# A nanobody against an archaeal AtuA-like ferredoxin-fold protein

The starting design was a 124-residue nanobody (VHH) modeled against an archaeal AtuA-like ferredoxin-fold domain-containing protein, possibly just one domain of it.

Target sequence: MDNISIKLSELVHGRSGDKGDKINIALICHKRQWLPLLESVITPELLAKWFKGWSEGPFEVFPVCGVGAVNCLIHNVLQGGGTVSKRIDAQGKAVGQVLLGVEIAIDSKLAKRVGFDPSLL

Starting nanobody: QVQLQESGGGLVQPGGSLRLSCAASGRTGSPVRQGWFRQAPGKGREFVASINSLDGRTDYTDSVKGRFTISRDNAKNTMYLQMNNLKPEDTATYYCARKEGINNRLGEEDFDHWGQGTQVTVSS

Computed backbone of the complex, before any changes:
């Protein structure tokens, strides 16, 4: 087992927006060569876990290789009652900002191959 | 896929202390929150304490503030609940739980993975 736990912000800068019943999240690697590492972590399955209670999906992940980013699309975000959106807005943080504090597990062999050194964290 | 196992429960006199442990096994990403709930006989499961992985903030139900302390040891993948000055009303089955979602709700329905529970009995 060669996984290491890091904060997502060590790999990426995050931006997010919402329109209607969708949330779009861009996770932009600090270095483009880290994209394979980010792709190994950010999956529709992980999004489903993160957005449980806000959306039943679908969840889509689109790599953007020229920018070194992953775009995530969260469909059918609950609109009724306002509780999901109000909780995010009440914290004053966009979803992309909240996600930067989440810890993720990364494969240390893949991190080495792409030049991500978790010991410098 | 993650499995949670509580330990450290038992019988203790009023005013006594116990430390509960919750060992996690299996592999997932790190949880956004970890916490403790308890259930007295004939009652619903109620929130006791949580720790937020994002910023380390803790939350406690009012009846345990100042007496209980939640903590974690990431190297051992273990969460703890130190319970001091125990009272008969603390008697319950204690469950550890993990939440993977990023919302701020702390209801029973918001936690995704549960241990089997450990009995704490506070009696003379």
């Amino acid at each position: 087992m060669d996984n290491i736990s890091i904060k997502l912000s060590e790999l990426v800068h995050g931006r997010s927006g919402d329109k209607g019943d969708k949330i779009n999240i861009a996770l932009i690697c600090h270095k483009r060569q880290w994209l394979p590492l980010l792709e190994s972590v950010i999956t529709p399955e992980l999004l489903a876990k993160w957005f449980k209670g806000w959306s039943e999906g679908p969840f889509e992940v689109f790599p953007v290789c020229g920018v070194g980013a992953v775009n995530c699309l969260i469909h059918n975000v609950l609109q009724g009652g306002g509780t999901v959106s109000k909780r995010i807005d009440a914290q004053g943080k966009a979803v992309g900002q909240v996600l930067l504090g989440v810890e993720i597990a990364i494969d240390s062999k893949l991190a080495k191959r792409v030049g991500f050194d978790p010991s410098l964290l | 896929q993650v499995q949670l196992q509580e330990s450290g429960g038992g019988l203790v006199q009023p005013g006594g202390s116990l430390r509960l442990s919750c060992a996690a096994s299996g592999r997932t990403g790190s949880p956004v929150r970890q916490g403790w709930f308890r259930q007295a006989p004939g009652k619903g499961r109620e929130f006791v304490a949580s720790i937020n992985s994002l910023d380390g903030r803790t939350d406690y139900t009012d009846s345990v503030k100042g007496r209980f302390t939640i903590s974690r040891d990431n190297a051992k993948n273990t969460m703890y609940l130190q319970m001091n000055n125990l009272k008969p009303e603390d008697t319950a089955t204690y469950y550890c739980a993990r939440k993977e979602g990023i919302n701020n709700r702390l209801g029973e329905e918001d936690f995704d993975h549960w241990g089997q529970g450990t009995q704490v009995t506070v009696s003379s």

Numbering is sequential along each chain, with no antibody scheme. Every complex described here was modeled, and every binding outcome is a prediction, not a measurement.

In the binder's CDR3, I102 lay against a hydrophobic patch formed by target W50, F51, W54, V98 and L99, and made a backbone hydrogen bond with W50. Binder N103 rested on target W54, while binder E100 and D112 formed salt bridges with target K49 and K52, respectively. Binder R105 sat near the like charge of target R87. From CDR1, S30 hydrogen-bonded to target S5 and touched target E103; from CDR2, L54 lay against target G101 and V102.

Each round altered the incumbent, the best design so far, and was compared with it. Substitutions are all in the binder and carried forward only when they produced a new incumbent.

## The hydrophobic patch and target E103

Round 1 made I102F, replacing the isoleucine on the hydrophobic patch. The variant was a far poorer predicted binder, and no reliable complex emerged. Phenylalanine is also hydrophobic, but its broad, rigid ring probably did not fit the space.

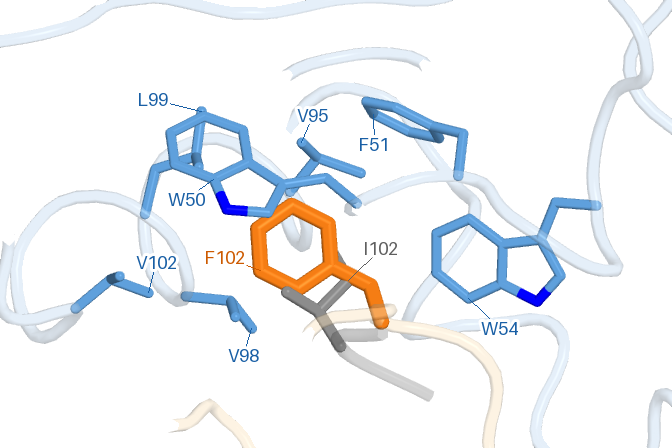
I102F beside target W50, F51, W54, V98 and L99, with the old side chain gray, the new one orange and target residues blue. Throughout, dashed lines are the polar contacts of just the one model drawn; the description keeps to bonds found in a majority of the models.

Round 2 tried S53R at a CDR2 serine that had no consistent target contact. Predicted binding was essentially unchanged, so the starting design stayed. The arginine formed a salt bridge with target E103, while binder S30 lost its hydrogen bond to target S5. These changes may have offset each other, and exposed salt bridges often add little because water competes for both charges.

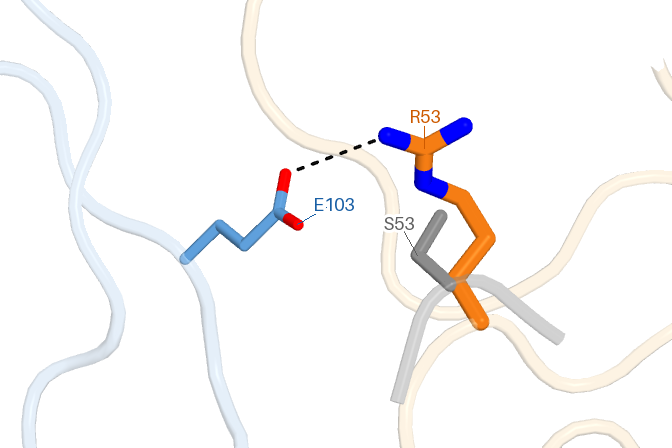
S53R beside target E103.

In round 3, G29V replaced a CDR1 glycine that also lacked a steady contact. This was predicted to boost binding, and it became the incumbent. The valine lay against target E103, though binder S30 again lost its bond to target S5. Valine adds contact surface and is less flexible than glycine, which may have settled CDR1 against the target's strand.

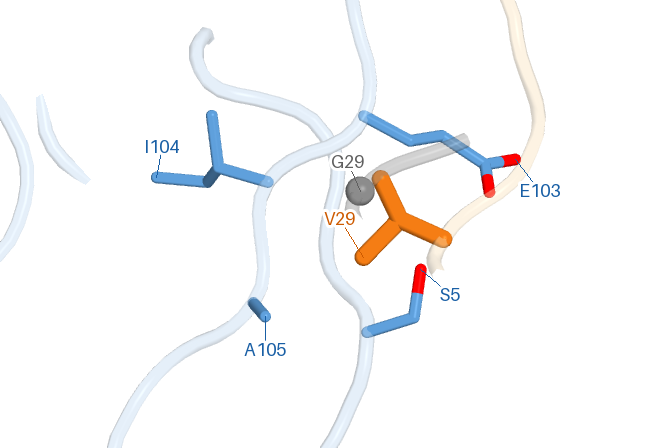
G29V near target S5, E103, I104 and A105, with the old binder laid onto the new pose.

## CDR3 along the target's K52–W54 loop

Round 4 introduced R105P, where the arginine only grazed target G53 and W54. A large predicted loss followed, with no dependable binding pose. So little contact hardly explains it; more likely, proline's ring forced an unsuitable backbone shape on CDR3.

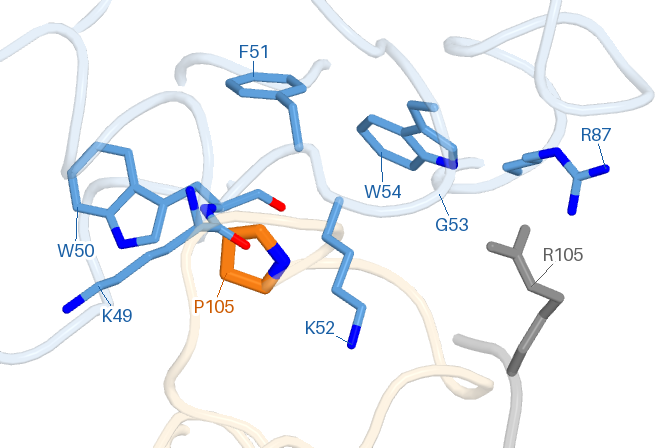
R105P near target K52, G53, W54 and R87, with the variant laid onto the earlier design's pose.

Round 5 made N103E. In the incumbent, this asparagine hydrogen-bonded to the backbone of target K52 and rested on target W54. The variant was predicted to bind far worse and could not be placed with confidence. Glutamate is longer and charged, and it lacks the amide with which asparagine can donate a hydrogen bond.

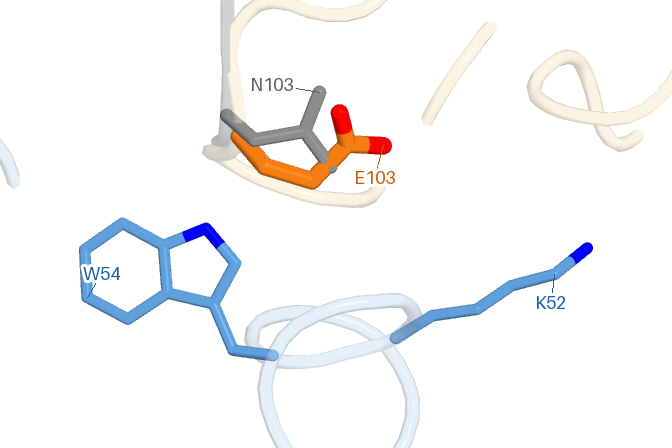
N103E beside target K52 and W54.

Round 6 replaced the same asparagine with leucine, N103L. The predicted effect was strongly negative, again without a trustworthy pose. Leucine is uncharged and close to asparagine in size, which suggested that the missing polar group mattered.

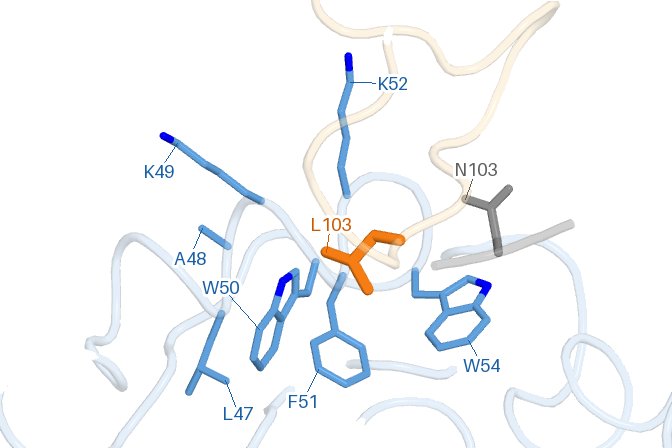
N103L near target K52 and W54, with the variant laid onto the earlier design's pose.

N103P, in round 7, put proline at that contact with target K52 and W54. It was predicted to diminish binding greatly, and its placement was uncertain. Proline offers no hydrogen-bond donor and may also have distorted the backbone next to binder I102.

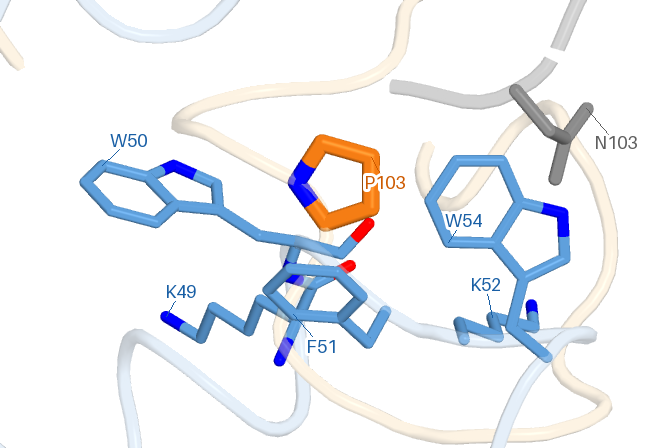
N103P near target W50, K52 and W54, with the variant laid onto the earlier design's pose.

## The target's E103 strand and the neighboring patch

Round 8 made P31L at a CDR1 proline with no persistent target contact. The result was a large predicted gain and a new incumbent. Leucine lay against target E103 and formed a backbone-to-backbone hydrogen bond with it. Nearby, binder V29 made a similar bond with target A105, binder S30 hydrogen-bonded to target W50, and binder V32 reached target V102. Binder L54 and R57 lost contact with target V102 and Q91, respectively. Proline lacks a backbone NH, so replacing it plausibly let CDR1 pair with the target like an added strand.

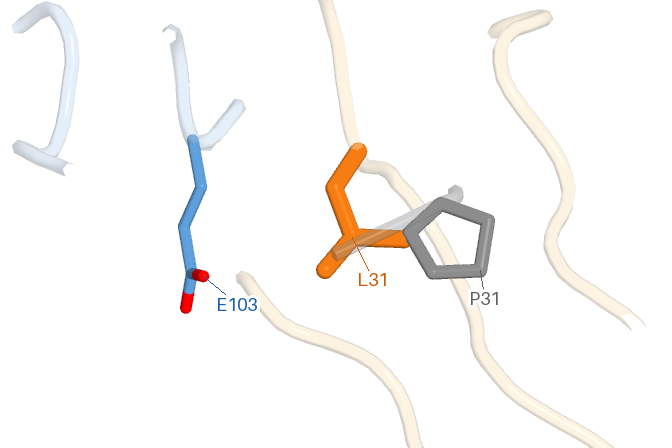
P31L beside target E103.

Round 9 combined I102V+N103P, changing both the isoleucine on the hydrophobic patch and the asparagine bonded to target K52. The pair was predicted to bind much worse and yielded no convincing complex. N103P alone had done the same on the previous incumbent, so the effect of the shorter valine remained unknown.

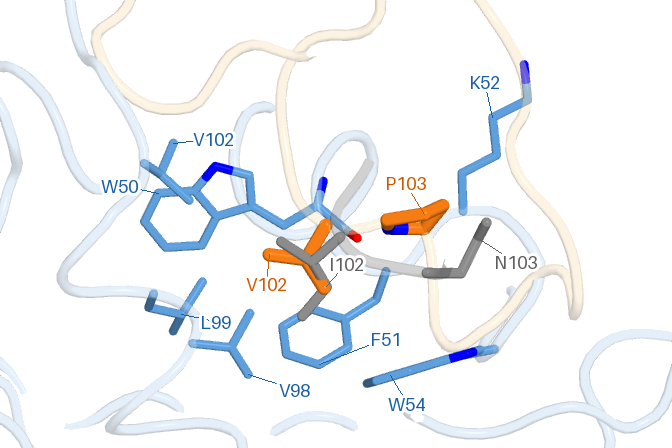
I102V+N103P near target W50, K52, W54 and V98, with the variant laid onto the earlier design's pose.

In round 10, L31F replaced the leucine that touched target E103 and paired with its backbone. This was a much poorer predicted binder. Phenylalanine kept both interactions, so the contacts did not explain the result. The ring may have been awkward to accommodate; evidently the backbone bond alone was not enough.

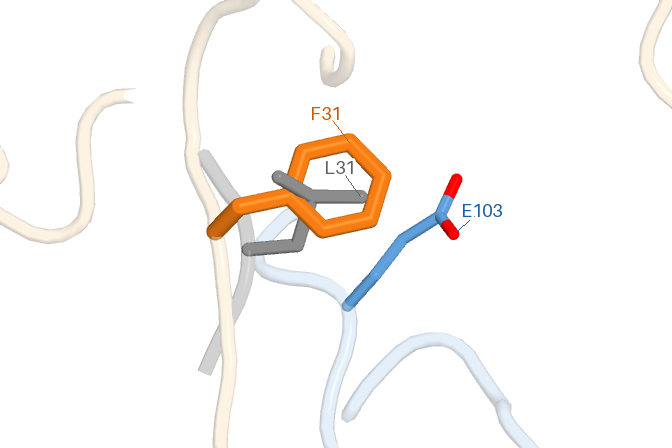
L31F beside target E103.

Round 11 tested L31N+N103D, altering the leucine on target E103 and the asparagine on target K52 and W54. Together they gave a large predicted loss. Binder N31 kept the backbone pairing and traded packing for another hydrogen bond to target E103. Binder D103 still touched target W54 but no longer bonded to target K52, consistent with a need for asparagine's donor group. Backbone hydrogen bonds from binder S53 and L54 to target K7, and from binder E109 to target K52, also disappeared. Neither substitution was tested alone, so the loss could not be apportioned.

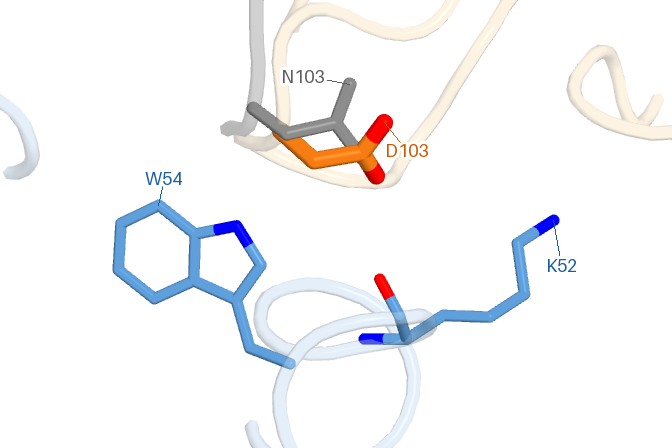
N103D beside target K52 and W54.

Round 12 made I102Y at the isoleucine nestled against target W50, F51, W54, V98 and L99. The predicted effect was severely negative, and the model found no credible pose. As with phenylalanine, an aromatic ring seemed a poor fit, here with a hydroxyl that would be costly to bury.

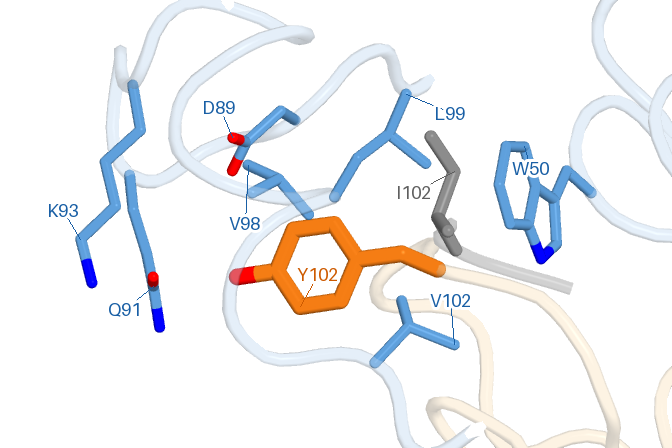
I102Y near target W50, K93, V98 and L99, with the variant laid onto the earlier design's pose.

Round 13 paired V32F+S53T. The valine had touched target V102. The serine by now lay against target E103 and hydrogen-bonded through its backbone to target K7, as well as to the backbone of target G101. This variant was a better predicted binder and took over as the incumbent. Binder F32 spanned target V98 and V102, while binder T53 kept the serine's contacts. Wider hydrophobic coverage is a plausible reason, but threonine's extra methyl group could also have helped, and the two effects were not separated.

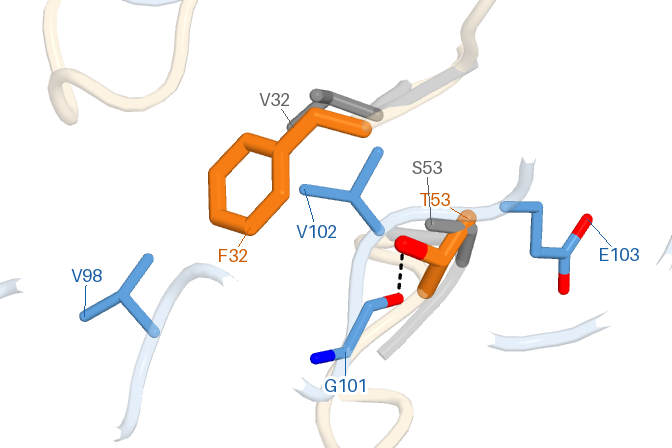
V32F+S53T beside target V98, G101, V102 and E103.

## Around target W50 and the lysines

Round 14 made S30I, replacing the serine hydrogen-bonded to target W50. The variant was predicted to bind far worse. Isoleucine lay against target L46, K49 and W50, and binder R105 gained contact with target G53. However, the hydrogen bond was gone, and binder E100 lost its packing and salt bridge with target K49. The added bulk apparently cost polar interactions worth more than the new hydrophobic contact.

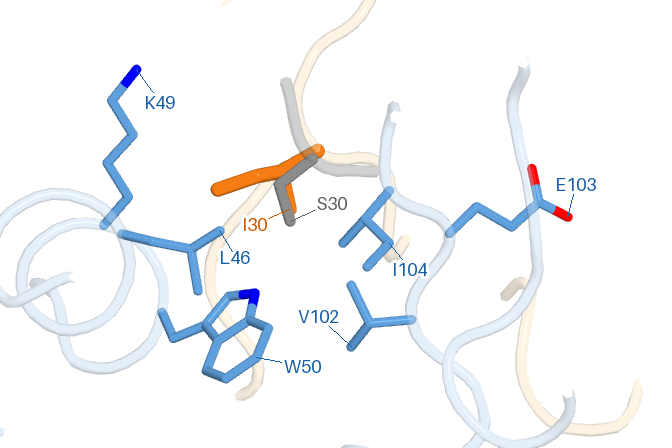
S30I beside target L46, K49 and W50.

Round 15 exchanged the isoleucine on the hydrophobic patch for its isomer, I102L. This was predicted to diminish binding, though less than the aromatic substitutions had. Leucine kept the backbone bond to target W50 and still touched target W50, W54 and L99, but lost target F51 and V98. With volume unchanged, the branching of the side chain appeared to decide the fit.

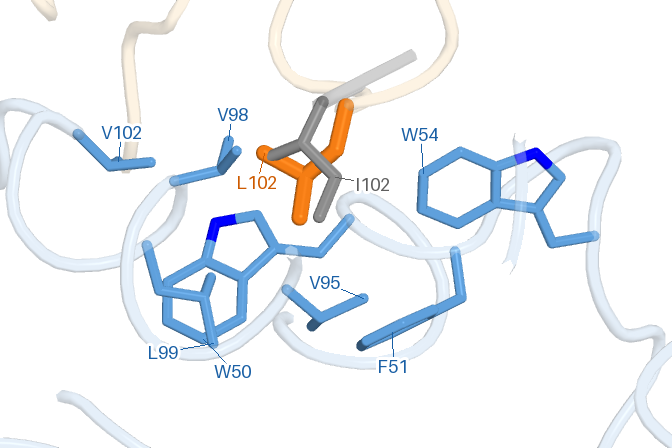
I102L beside target W50, F51, W54, V98 and L99.

In round 16, R105F replaced an arginine that brushed target K52, G53 and W54. It was a poorer predicted binder, by a smaller margin than with proline. Phenylalanine found no lasting target contact, leaving the loss largely unexplained. A flexible, polar side chain may simply suit this part of CDR3 better.

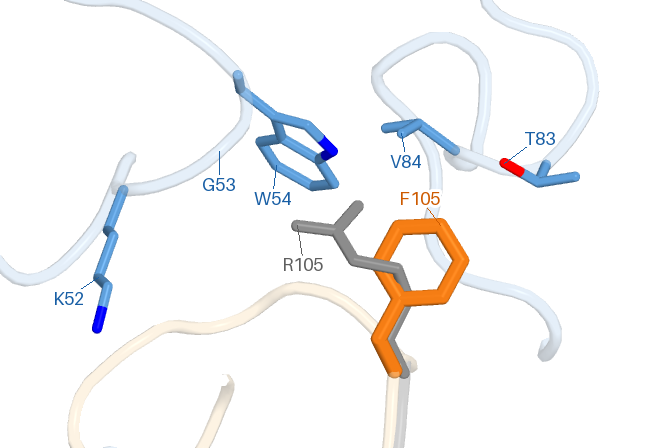
R105F near target K52, G53 and W54.

Round 17 made D112Y at the aspartate that formed a salt bridge with target K52. The predicted effect was negative. Tyrosine lay against the lysine, but that neutral contact probably could not make up for the lost charge pairing.

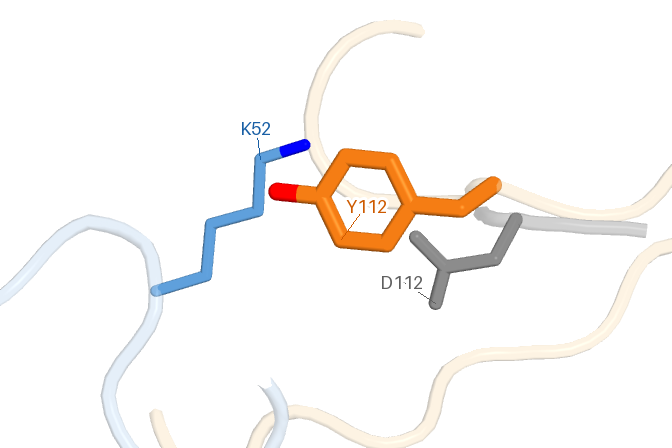
D112Y beside target K52.

## What this target wants from a binder

The best design was the incumbent from round 13, carrying G29V+P31L+V32F+S53T. It was a far better predicted binder than the starting nanobody, and its interface was modeled with confidence.

Best design: QVQLQESGGGLVQPGGSLRLSCAASGRTVSLFRQGWFRQAPGKGREFVASINTLDGRTDYTDSVKGRFTISRDNAKNTMYLQMNNLKPEDTATYYCARKEGINNRLGEEDFDHWGQGTQVTVSS

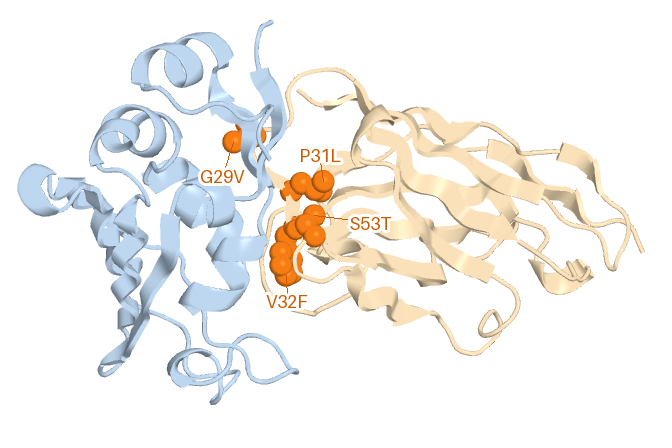
The whole final complex, with the target pale blue, the binder pale orange and the side chains that differ from the start as orange spheres.

The predictions favored a CDR1 whose backbone paired with target E103 and A105, with valine at binder position 29 and leucine, rather than proline or phenylalanine, at 31. Between them, position 30 preferred a small hydrogen-bonding serine to isoleucine. Binder F32 and T53 were favored together, the ring covering target V98 and V102 and the threonine bonding to target K7 and G101. The best model also included a salt bridge from framework R72 to target E103 and contact between binder N104 and target D89, neither of them tested.

In CDR3, the predictions favored isoleucine at 102 for the hydrophobic patch, asparagine at 103 beside target K52 and W54, and arginine at 105. Acidic side chains suited the target's lysines: binder D112 for K52 and, on less direct evidence, binder E100 for K49. The changes to avoid were aromatics or leucine at 102, replacement of the amide at 103, proline or phenylalanine at 105, and hydrophobic bulk that displaced a hydrogen bond or salt bridge.